# Reshaping a nanobody's interface with RcsF

The target is the Rcs stress response system protein RcsF from Shewanella.

Target sequence, possibly a single domain: MKVAFPVVSLSLLLLSGCSNYTFHSNLDKDEINNYFKPSQVTLYENRMPDAPYTALGMIEGTDCQIDENASPASVANARTDARRKAADKNANGIIMQKCAAIPEPAEGCFTRTLCIGQAIKVSGQ

Starting nanobody (the binder), numbered sequentially along the chain: QVQLQESGGGLVQAGGSLRLSCAASGQTSSTNSIGWFRQAPGKEREFVALITLTFGKTYYADSVQGRFTISRDNAETTVYLQMNSLKPEDTAVYYCAASRLFGTIVIEQYDYWGQGTQVTVSS

Predicted starting complex, target first:
């Protein structure tokens, strides 16, 4: 009677397959497009749009050094945060006015940077 | 209502300098940028320079970059255009204009215009 039942390695296969599926997002196409919208926001730092635009309001991008031993807050990260906030307003651009470092600790940050600009919607884009 | 008055135009030799002024008066609280435009005979009015009034950021047309400087006096609501290394091609009527936008190069987005001041650059 051949009960050469191969050792049940079957349980390993079932575990690996199921864990990834439990993180399924309910995001639809519009939500996924909105998630990646920050890369579609044009920064106008040393030039203006060459087409008419609508002002959508001032925005403030920030960066924060949370760990005392980490790198100081950066303007690059503040720009990225400004793009995200502009995208949340359905902007397609930012007219950047000023970026600055804030040397005093505030709000749990050892250092902060900020970028202040006008979120805009340029016509035809 | 915003009233704009330009001054400082005139005749100058090539390589010379002039300083234009734009005095703003009236209900200026909604003005967020001041621009300079110019119009040569037979040409369309073109952008020269602008300054944003909130943070003082400046922008220039490529043709004037490095030669012209726009600035303001916060105490007196006056905007200046310092024009150095003037060329005959800079000959035009110069206009200042006010916008409620935080800067634009689009003529149609300027709400108020001055009367203009003539700049003539001789060779």
């Amino acid at each position: 009677m051949k009960v050469a039942f191969p050792v049940v390695s079957l349980s390993l296969l079932l575990l690996s397959g199921c864990s990834n599926y439990t993180f399924h997002s309910n995001l639809d196409k519009d939500e996924i497009n909105n998630y990646f919208k920050p890369s579609q926001v044009t920064l106008y730092e040393n030039r203006m749009p060459d087409a008419p635009y609508t002002a959508l309001g001032m925005i403030e991008g920030t960066d924060c050094q949370i760990d005392e031993n980490a790198s100081p807050a950066s303007v690059a990260n503040a720009r990225t945060d400004a793009r995200r906030k502009a995208a949340d307003k359905n902007a397609n651009g930012i007219i950047m006015q000023k970026c600055a470092a804030i040397p005093e600790p505030a709000e749990g940050c050892f250092t902060r940077t900020l970028c202040i600009g006008q979120a805009i919607k340029v016509s035809g884009q | 209502q915003v009233q704009l008055q330009e001054s400082g135009g005139g005749l100058v030799q090539a390589g010379g300098s002039l300083r234009l002024s734009c005095a703003a008066s009236g209900q200026t609280s909604s003005t967020n940028s001041i621009g300079w435009f110019r119009q040569a005979p037979g040409k369309e009015r073109e952008f020269v320079a602008l300054i944003t009034l909130t943070f003082g950021k400046t922008y220039y047309a490529d043709s004037v970059q490095g030669r012209f400087t726009i600035s303001r006096d916060n105490a007196e609501t006056t905007v200046y255009l310092q024009m150095n290394s003037l060329k005959p091609e800079d000959t035009a009527v110069y206009y200042c204009a006010a916008s409620r936008l935080f800067g634009t190069i689009v003529i149609e987005q300027y709400d108020y215009w001055g009367q203009g001041t003539q700049v003539t650059v001789s060779s």

All structures and binding outcomes here are computed predictions rather than measurements.

## Trial 1: Leu50 to Ala

With Leu50 to Ala, the binder is predicted to hold the target more firmly. In CDR2, Leu50 rests against target Met48, whereas the short alanine makes no lasting contact. Other binder residues adjust: Phe47 now meets target Met48, Tyr59 hydrogen-bonds to target Gln97, and Lys57 bonds to target Asn46 while leaving Gln97 and the Met96 backbone. The gain may come from this rearrangement. The variant becomes the incumbent, the design that the next trial builds on and is compared with.

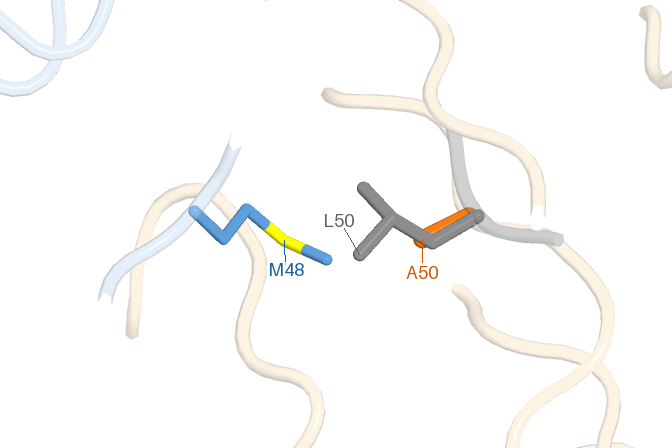
Binder Leu50 to Ala beside target Met48, with the old side chain gray, the new one orange and the target residue blue. Each close-up shows one of several predicted models, with close polar atoms joined by dashes; a bond that most other predictions lack is treated as absent in the text.

## Trial 2: Lys57 to Ala, Leu101 to Arg, Gln109 to Thr

This variant's predicted grip on the target is far looser than before. In the incumbent, CDR2's Lys57 hydrogen-bonds to target Asn46 and the Glu45 backbone. In CDR3, Leu101 leans on target Tyr53, while Gln109 lies against target Pro52 and bonds to the Tyr53 backbone.

The variant cannot be placed reliably on the target. Shortening hydrogen-bonding side chains and charging a nonpolar contact could each hurt, but their effects are not separated. The incumbent stays.

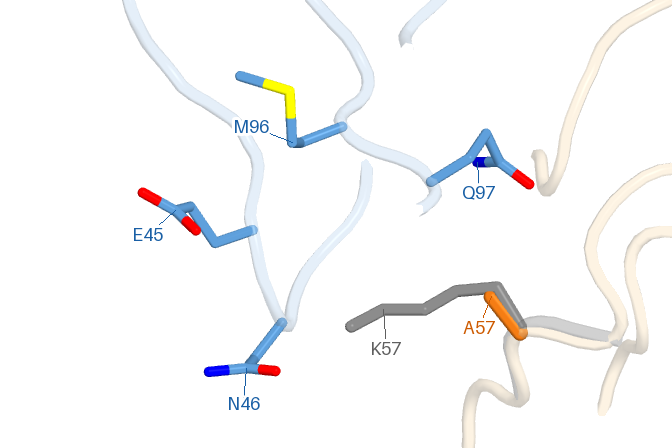
Binder Lys57 to Ala, overlaid on the incumbent's pose, with target Glu45, Asn46, Met96 and Gln97.

## Trial 3: Ser33 to Thr, Ala50 to Leu, Thr54 to Ile

Due to these substitutions, the modelled interaction is reinforced. The restored Leu50 again meets target Met48. Binder Lys57 settles against target Met48 and Met96 and regains its bond to the Met96 backbone, while the contacts gained in trial 1 disappear.

Neither binder position 33 in CDR1 nor 54 in CDR2 touches the target steadily, before or after. Yet they are now the only differences from the start, so one or both may help indirectly, perhaps by shaping the loops. This variant becomes the incumbent.

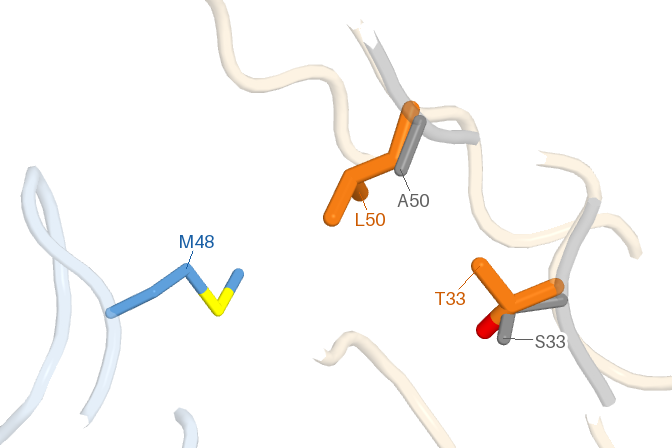
Binder Ala50 to Leu and Ser33 to Thr, with target Met48.

## Trial 4: Thr104 to Leu

With Thr104 to Leu, the binder is expected to hold the target much less firmly. This CDR3 threonine only grazes target Met48 and Tyr53, whereas leucine packs against Tyr53, so the contacts do not explain the loss. The small, beta-branched threonine may support a loop shape that leucine disturbs. The incumbent keeps Thr104.

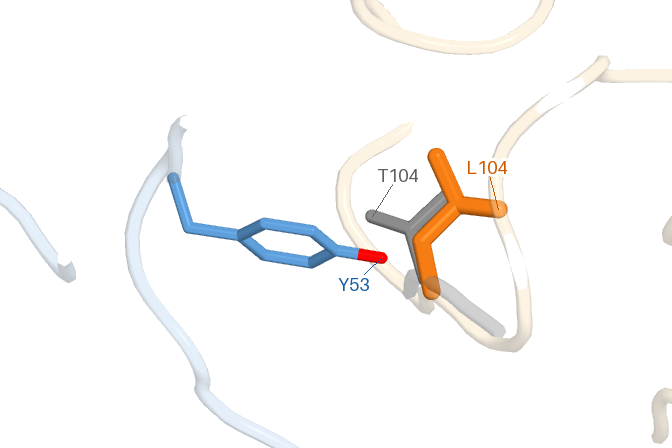
Binder Thr104 to Leu, with target Tyr53.

## Trial 5: Gln109 to Val

The Val109 variant's computed grip is far looser than the incumbent's. Binder Gln109 lies along target Pro52 and hydrogen-bonds to the Tyr53 backbone. Valine is shorter and has no polar group to offer. No dependable pose emerges, but the result suggests that this site needs glutamine's reach and amide. Gln109 stays.

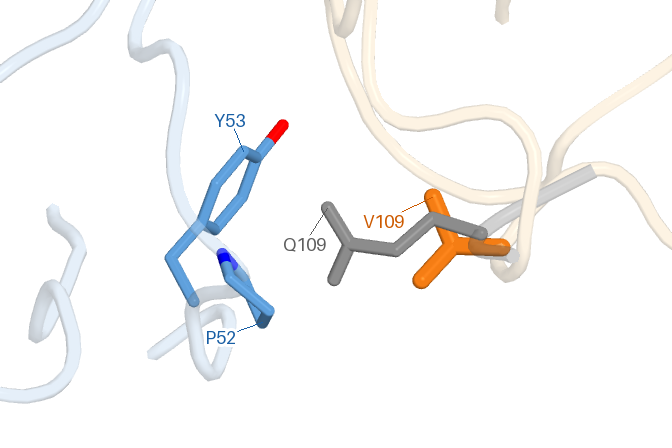
Binder Gln109 to Val, with target Pro52 and Tyr53.

## Trial 6: Phe55 to Tyr, Leu101 to Glu, Thr104 to Ala

Due to these changes, the predicted interaction is severely undermined. In the incumbent, CDR2's Phe55 sits against target Met58, Gln97 and Ile116, while binder Leu101 rests on target Tyr53 and binder Thr104 brushes it. The new contacts are uncertain. A carboxylate is plausibly a poor replacement for leucine beside an aromatic ring, although the other substitutions may contribute. None is kept.

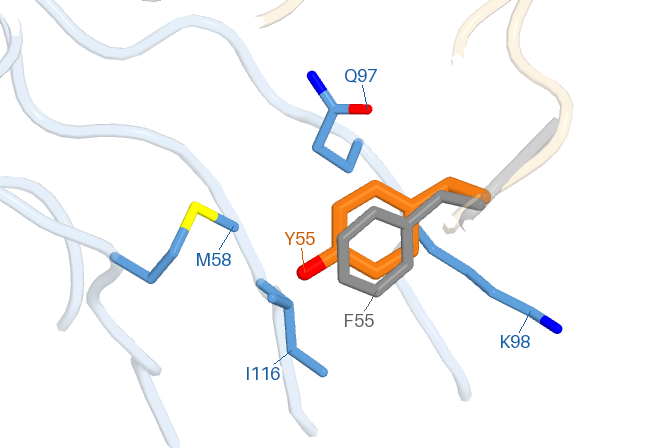
Binder Phe55 to Tyr, overlaid on the incumbent's pose, with target Met58, Gln97, Lys98 and Ile116.

## Trial 7: Tyr59 to Lys

With Tyr59 to Lys, the binder is predicted to hold on far less firmly. This CDR2 tyrosine spreads across the target loop of Asn46, Arg47 and Met48. The variant has no clear binding position, perhaps because lysine replaces a broad ring with a flexible chain and brings positive charge near target Arg47. Tyr59 remains.

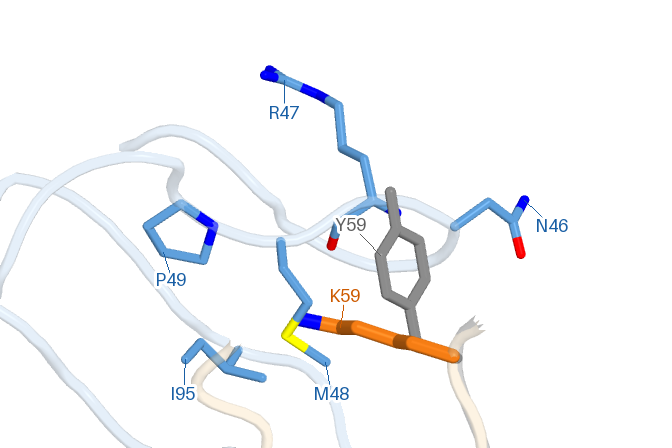
Binder Tyr59 to Lys, overlaid on the incumbent's pose, with target Asn46, Arg47, Met48, Pro49 and Ile95.

## Trial 8: Phe55 to Met, Tyr59 to Leu, Ile105 to Ser

This variant's modelled grip is much looser than before. CDR2 gives up the rings that face the target's Met58 patch and Asn46 loop. In CDR3, a small polar serine replaces Ile105, which rests on target Met48 and Asp50. Reduced packing is a reasonable explanation, though the pose is too uncertain to confirm it and no substitution is isolated. The incumbent stands.

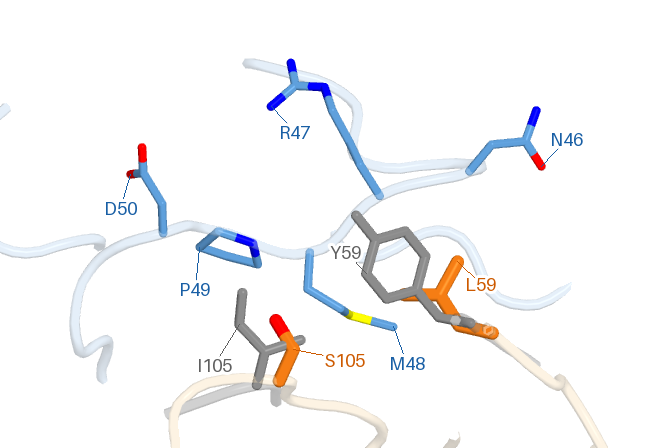
Binder Tyr59 to Leu and Ile105 to Ser, with target residues Asn46 through Asp50.

## Trial 9: Thr31 to Ile, Thr33 to Ser, Val106 to Thr

Due to this combination, the computed interaction is greatly weakened. CDR1's Thr31 and Thr33 have no stable target contact, while CDR3's Val106 nestles against target Ala51 and Pro52. Threonine keeps valine's shape but would bring a hydroxyl to that nonpolar spot. Reverting position 33 might also undo part of the gain from trial 3. The variant has no trustworthy pose to distinguish these ideas, and it is dropped.

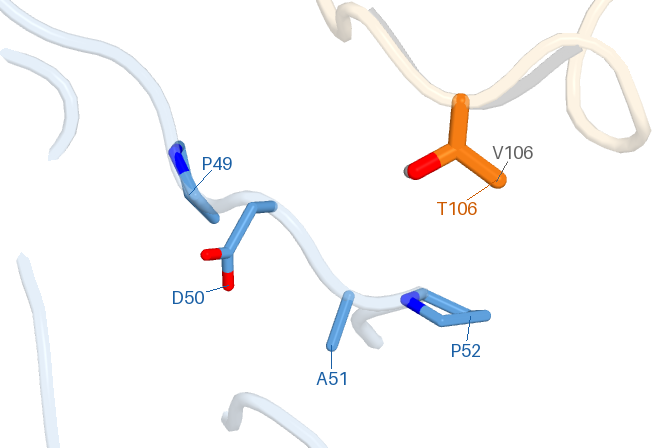
Binder Val106 to Thr, overlaid on the incumbent's pose, with target Pro49, Asp50, Ala51 and Pro52.

## Trial 10: Phe102 to Pro

With Phe102 to Pro, the binder's expected hold is far less firm. In the incumbent, this CDR3 phenylalanine covers target Met58, Gln97 and Gln118, and its backbone hydrogen-bonds to those glutamines. Proline retains only the bond to Gln97 and the packing against Gln118. It lacks an aromatic ring and a backbone NH, and it constrains the loop, any of which could explain the loss. Phe102 stays.

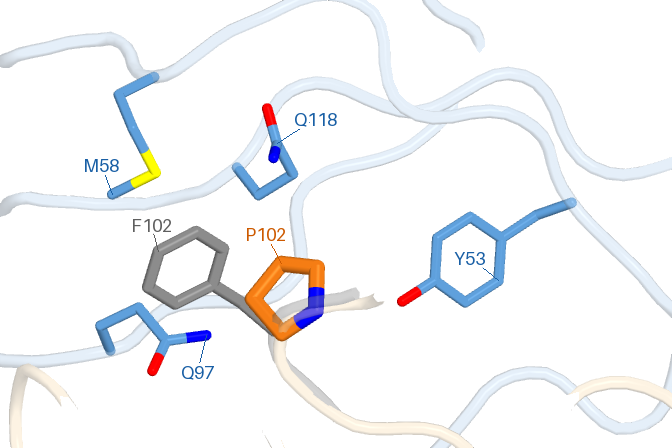
Binder Phe102 to Pro, with target Tyr53, Met58, Gln97 and Gln118.

## Trial 11: Phe55 to Asn

The Asn55 variant's predicted grip is far looser than before. Binder Phe55 covers a largely nonpolar patch formed by Met58, Gln97 and Ile116 on the target's strands. Asparagine is probably too small and polar to fill that role, and the variant finds no convincing placement. The incumbent is unchanged.

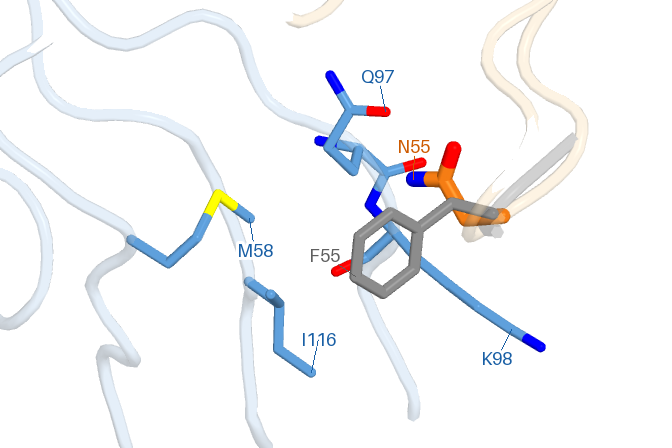
Binder Phe55 to Asn, overlaid on the incumbent's pose, with target Met58, Gln97, Lys98 and Ile116.

## Trial 12: Thr52 to Asp

Due to Thr52 to Asp, the modelled interaction is badly undermined. This CDR2 threonine hydrogen-bonds to target Gln97. Its hydroxyl can donate or accept a bond, whereas aspartate's carboxylate only accepts and is costly to remove from water. Either difference may matter, but the variant's contacts cannot be established. Thr52 is retained.

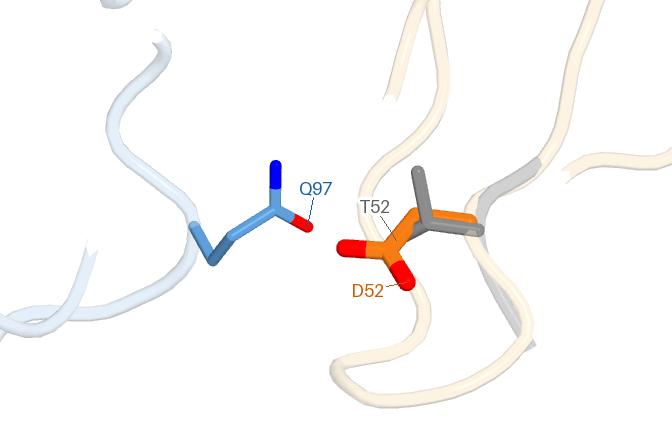
Binder Thr52 to Asp, overlaid on the incumbent's pose, with target Gln97.

## Trial 13: Phe55 to Tyr, Phe102 to Tyr, Thr104 to Asn

With these substitutions, the binder is predicted to hold the target less firmly. The tyrosines preserve the phenylalanines' packing partners, and Asn104 skims target Met48 and Tyr53 as threonine does. However, the backbone at binder position 102 loses its hydrogen bond to target Gln118. Keeping the rings may limit the damage, while the missing bond or added hydroxyls may account for the decline. The incumbent stays.

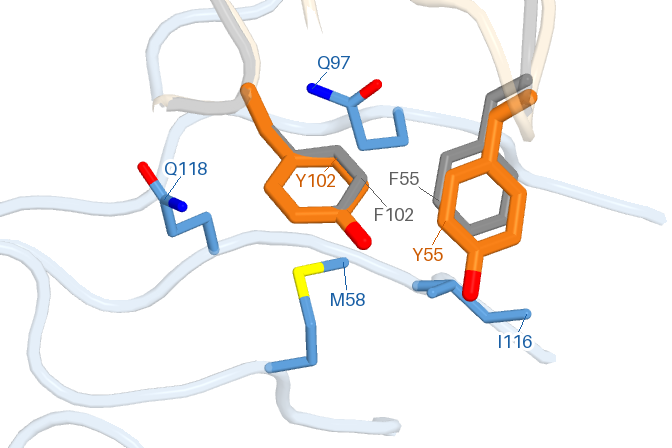
Binder Phe102 to Tyr and Phe55 to Tyr, with target Met58, Gln97, Ile116 and Gln118.

## Trial 14: Phe55 to Tyr, Tyr59 to Trp, Gln109 to Val

This variant's computed grip is much looser than the incumbent's, and its pose is unresolved. Val109 cannot reproduce glutamine's bond to the target Tyr53 backbone, and it causes a large loss alone in trial 5. The result therefore says little about the bulkier Trp59 at the target's Asn46 loop, or Tyr55 at its Met58 patch. Nothing is carried forward.

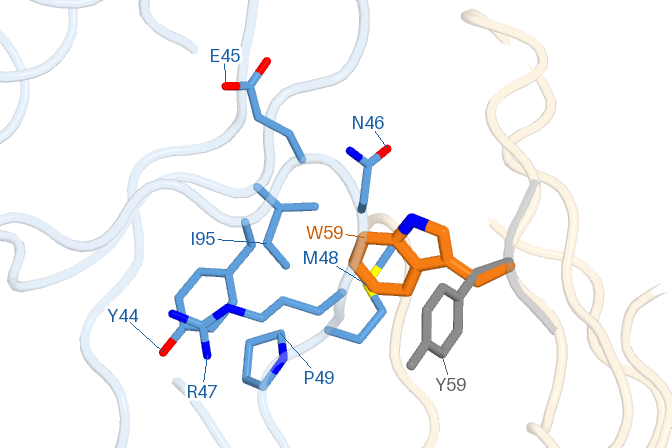
Binder Tyr59 to Trp, overlaid on the incumbent's pose, with target Tyr44 through Pro49 and Ile95.

## Trial 15: Tyr59 to Ser, Phe102 to Leu, Val106 to Ile

Due to these substitutions, the predicted interaction is sharply weakened. Binder Ser59 still touches target Met48 but no longer reaches Asn46 or Arg47. Binder Leu102 meets target Met58 and Gln118 and keeps its backbone bond to Gln97, but loses the packing on Gln97 and the bond to Gln118. Binder Ile106 adds target Asp50 to its contacts with Ala51 and Pro52. The missing rings plausibly outweigh that addition, and the incumbent remains.

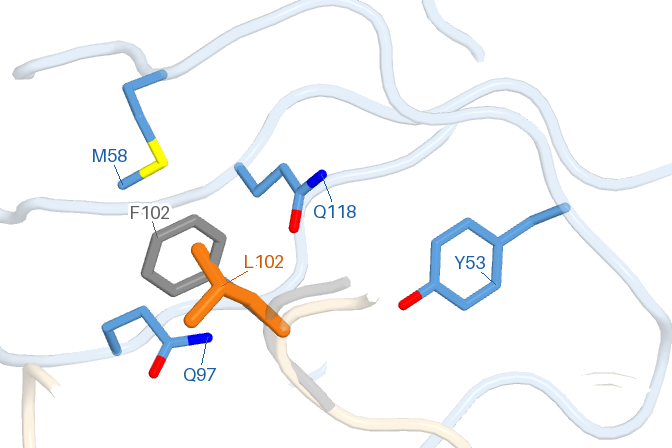
Binder Phe102 to Leu, with target Tyr53, Met58, Gln97 and Gln118.

## Trial 16: Thr52 to Ala, Tyr59 to Asn, Ile105 to Tyr

With this combination, the binder is expected to hold the target far less firmly. Binder Ala52 loses the hydrogen bond to target Gln97 and scarcely reaches it. Binder Asn59 keeps target Met48 but trades packing on Asn46 and Arg47 for a bond to the Asn46 backbone. Binder Tyr105 leaves target Asp50, lies against Arg47 and Met48, and bonds to the Met48 backbone.

Elsewhere, binder Ile54, Phe55 and Thr104 gain packing on target Gln97, Lys98 and Tyr53, respectively. However, Phe55 leaves target Met58, and binder Lys57 loses target Met48 and its bond to the Met96 backbone. The new contacts apparently fail to make up for the old, and the variant is set aside.

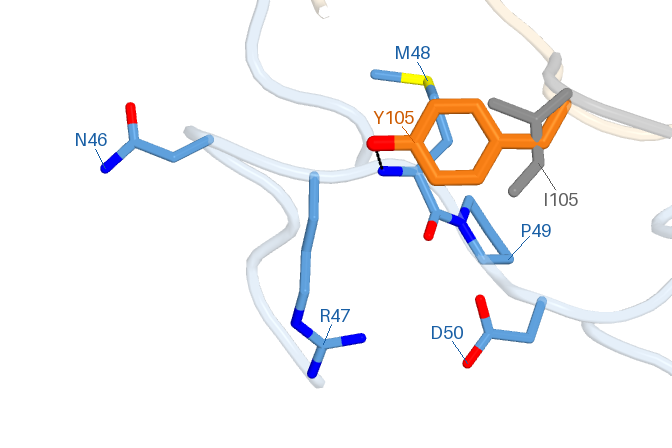
Binder Ile105 to Tyr, with target residues Asn46 through Asp50.

## The resulting design

The best design is the incumbent from trial 3. It differs from the start by Ser33 to Thr and Thr54 to Ile, and is predicted to bind far better, with a confidently modelled interface.

Final sequence: QVQLQESGGGLVQAGGSLRLSCAASGQTSSTNTIGWFRQAPGKEREFVALITLIFGKTYYADSVQGRFTISRDNAETTVYLQMNSLKPEDTAVYYCAASRLFGTIVIEQYDYWGQGTQVTVSS

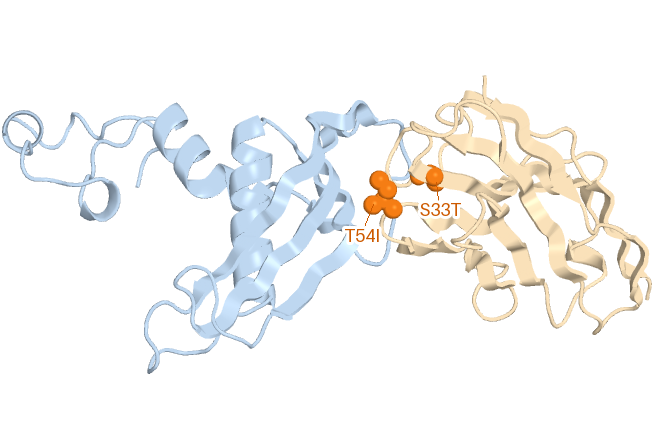
The whole final complex, with the target pale blue, the binder pale orange and its changed side chains, Thr33 and Ile54, as orange spheres.

## What this target wants from a binder

The predictions favor aromatic rings at binder positions 55, 59 and 102: phenylalanines at 55 and 102 over the target strands around Met58 and Gln97, and tyrosine at 59 across the loop from Asn46 to Met48. They also favor neutral hydrogen-bonding side chains, with Thr52 facing target Gln97 and Gln109 reaching the target Tyr53 backbone. Single substitutions support each of these choices, as well as keeping Thr104 despite its light contact.

Evidence for binder Lys57 and the nonpolar Leu101, Ile105 and Val106 comes only from combined changes, so it is less certain. Thr33 and Ile54 are favored as a pair, for reasons the contacts leave open. Position 50 accommodates leucine or alanine, though alanine is untested alongside that pair.

The predictions argue against removing the rings, placing aspartate at 52 or lysine at 59, and introducing proline at 102, leucine at 104 or valine at 109. Against this target, they generally favor preserving the established packing and backbone hydrogen bonds over adding new contacts.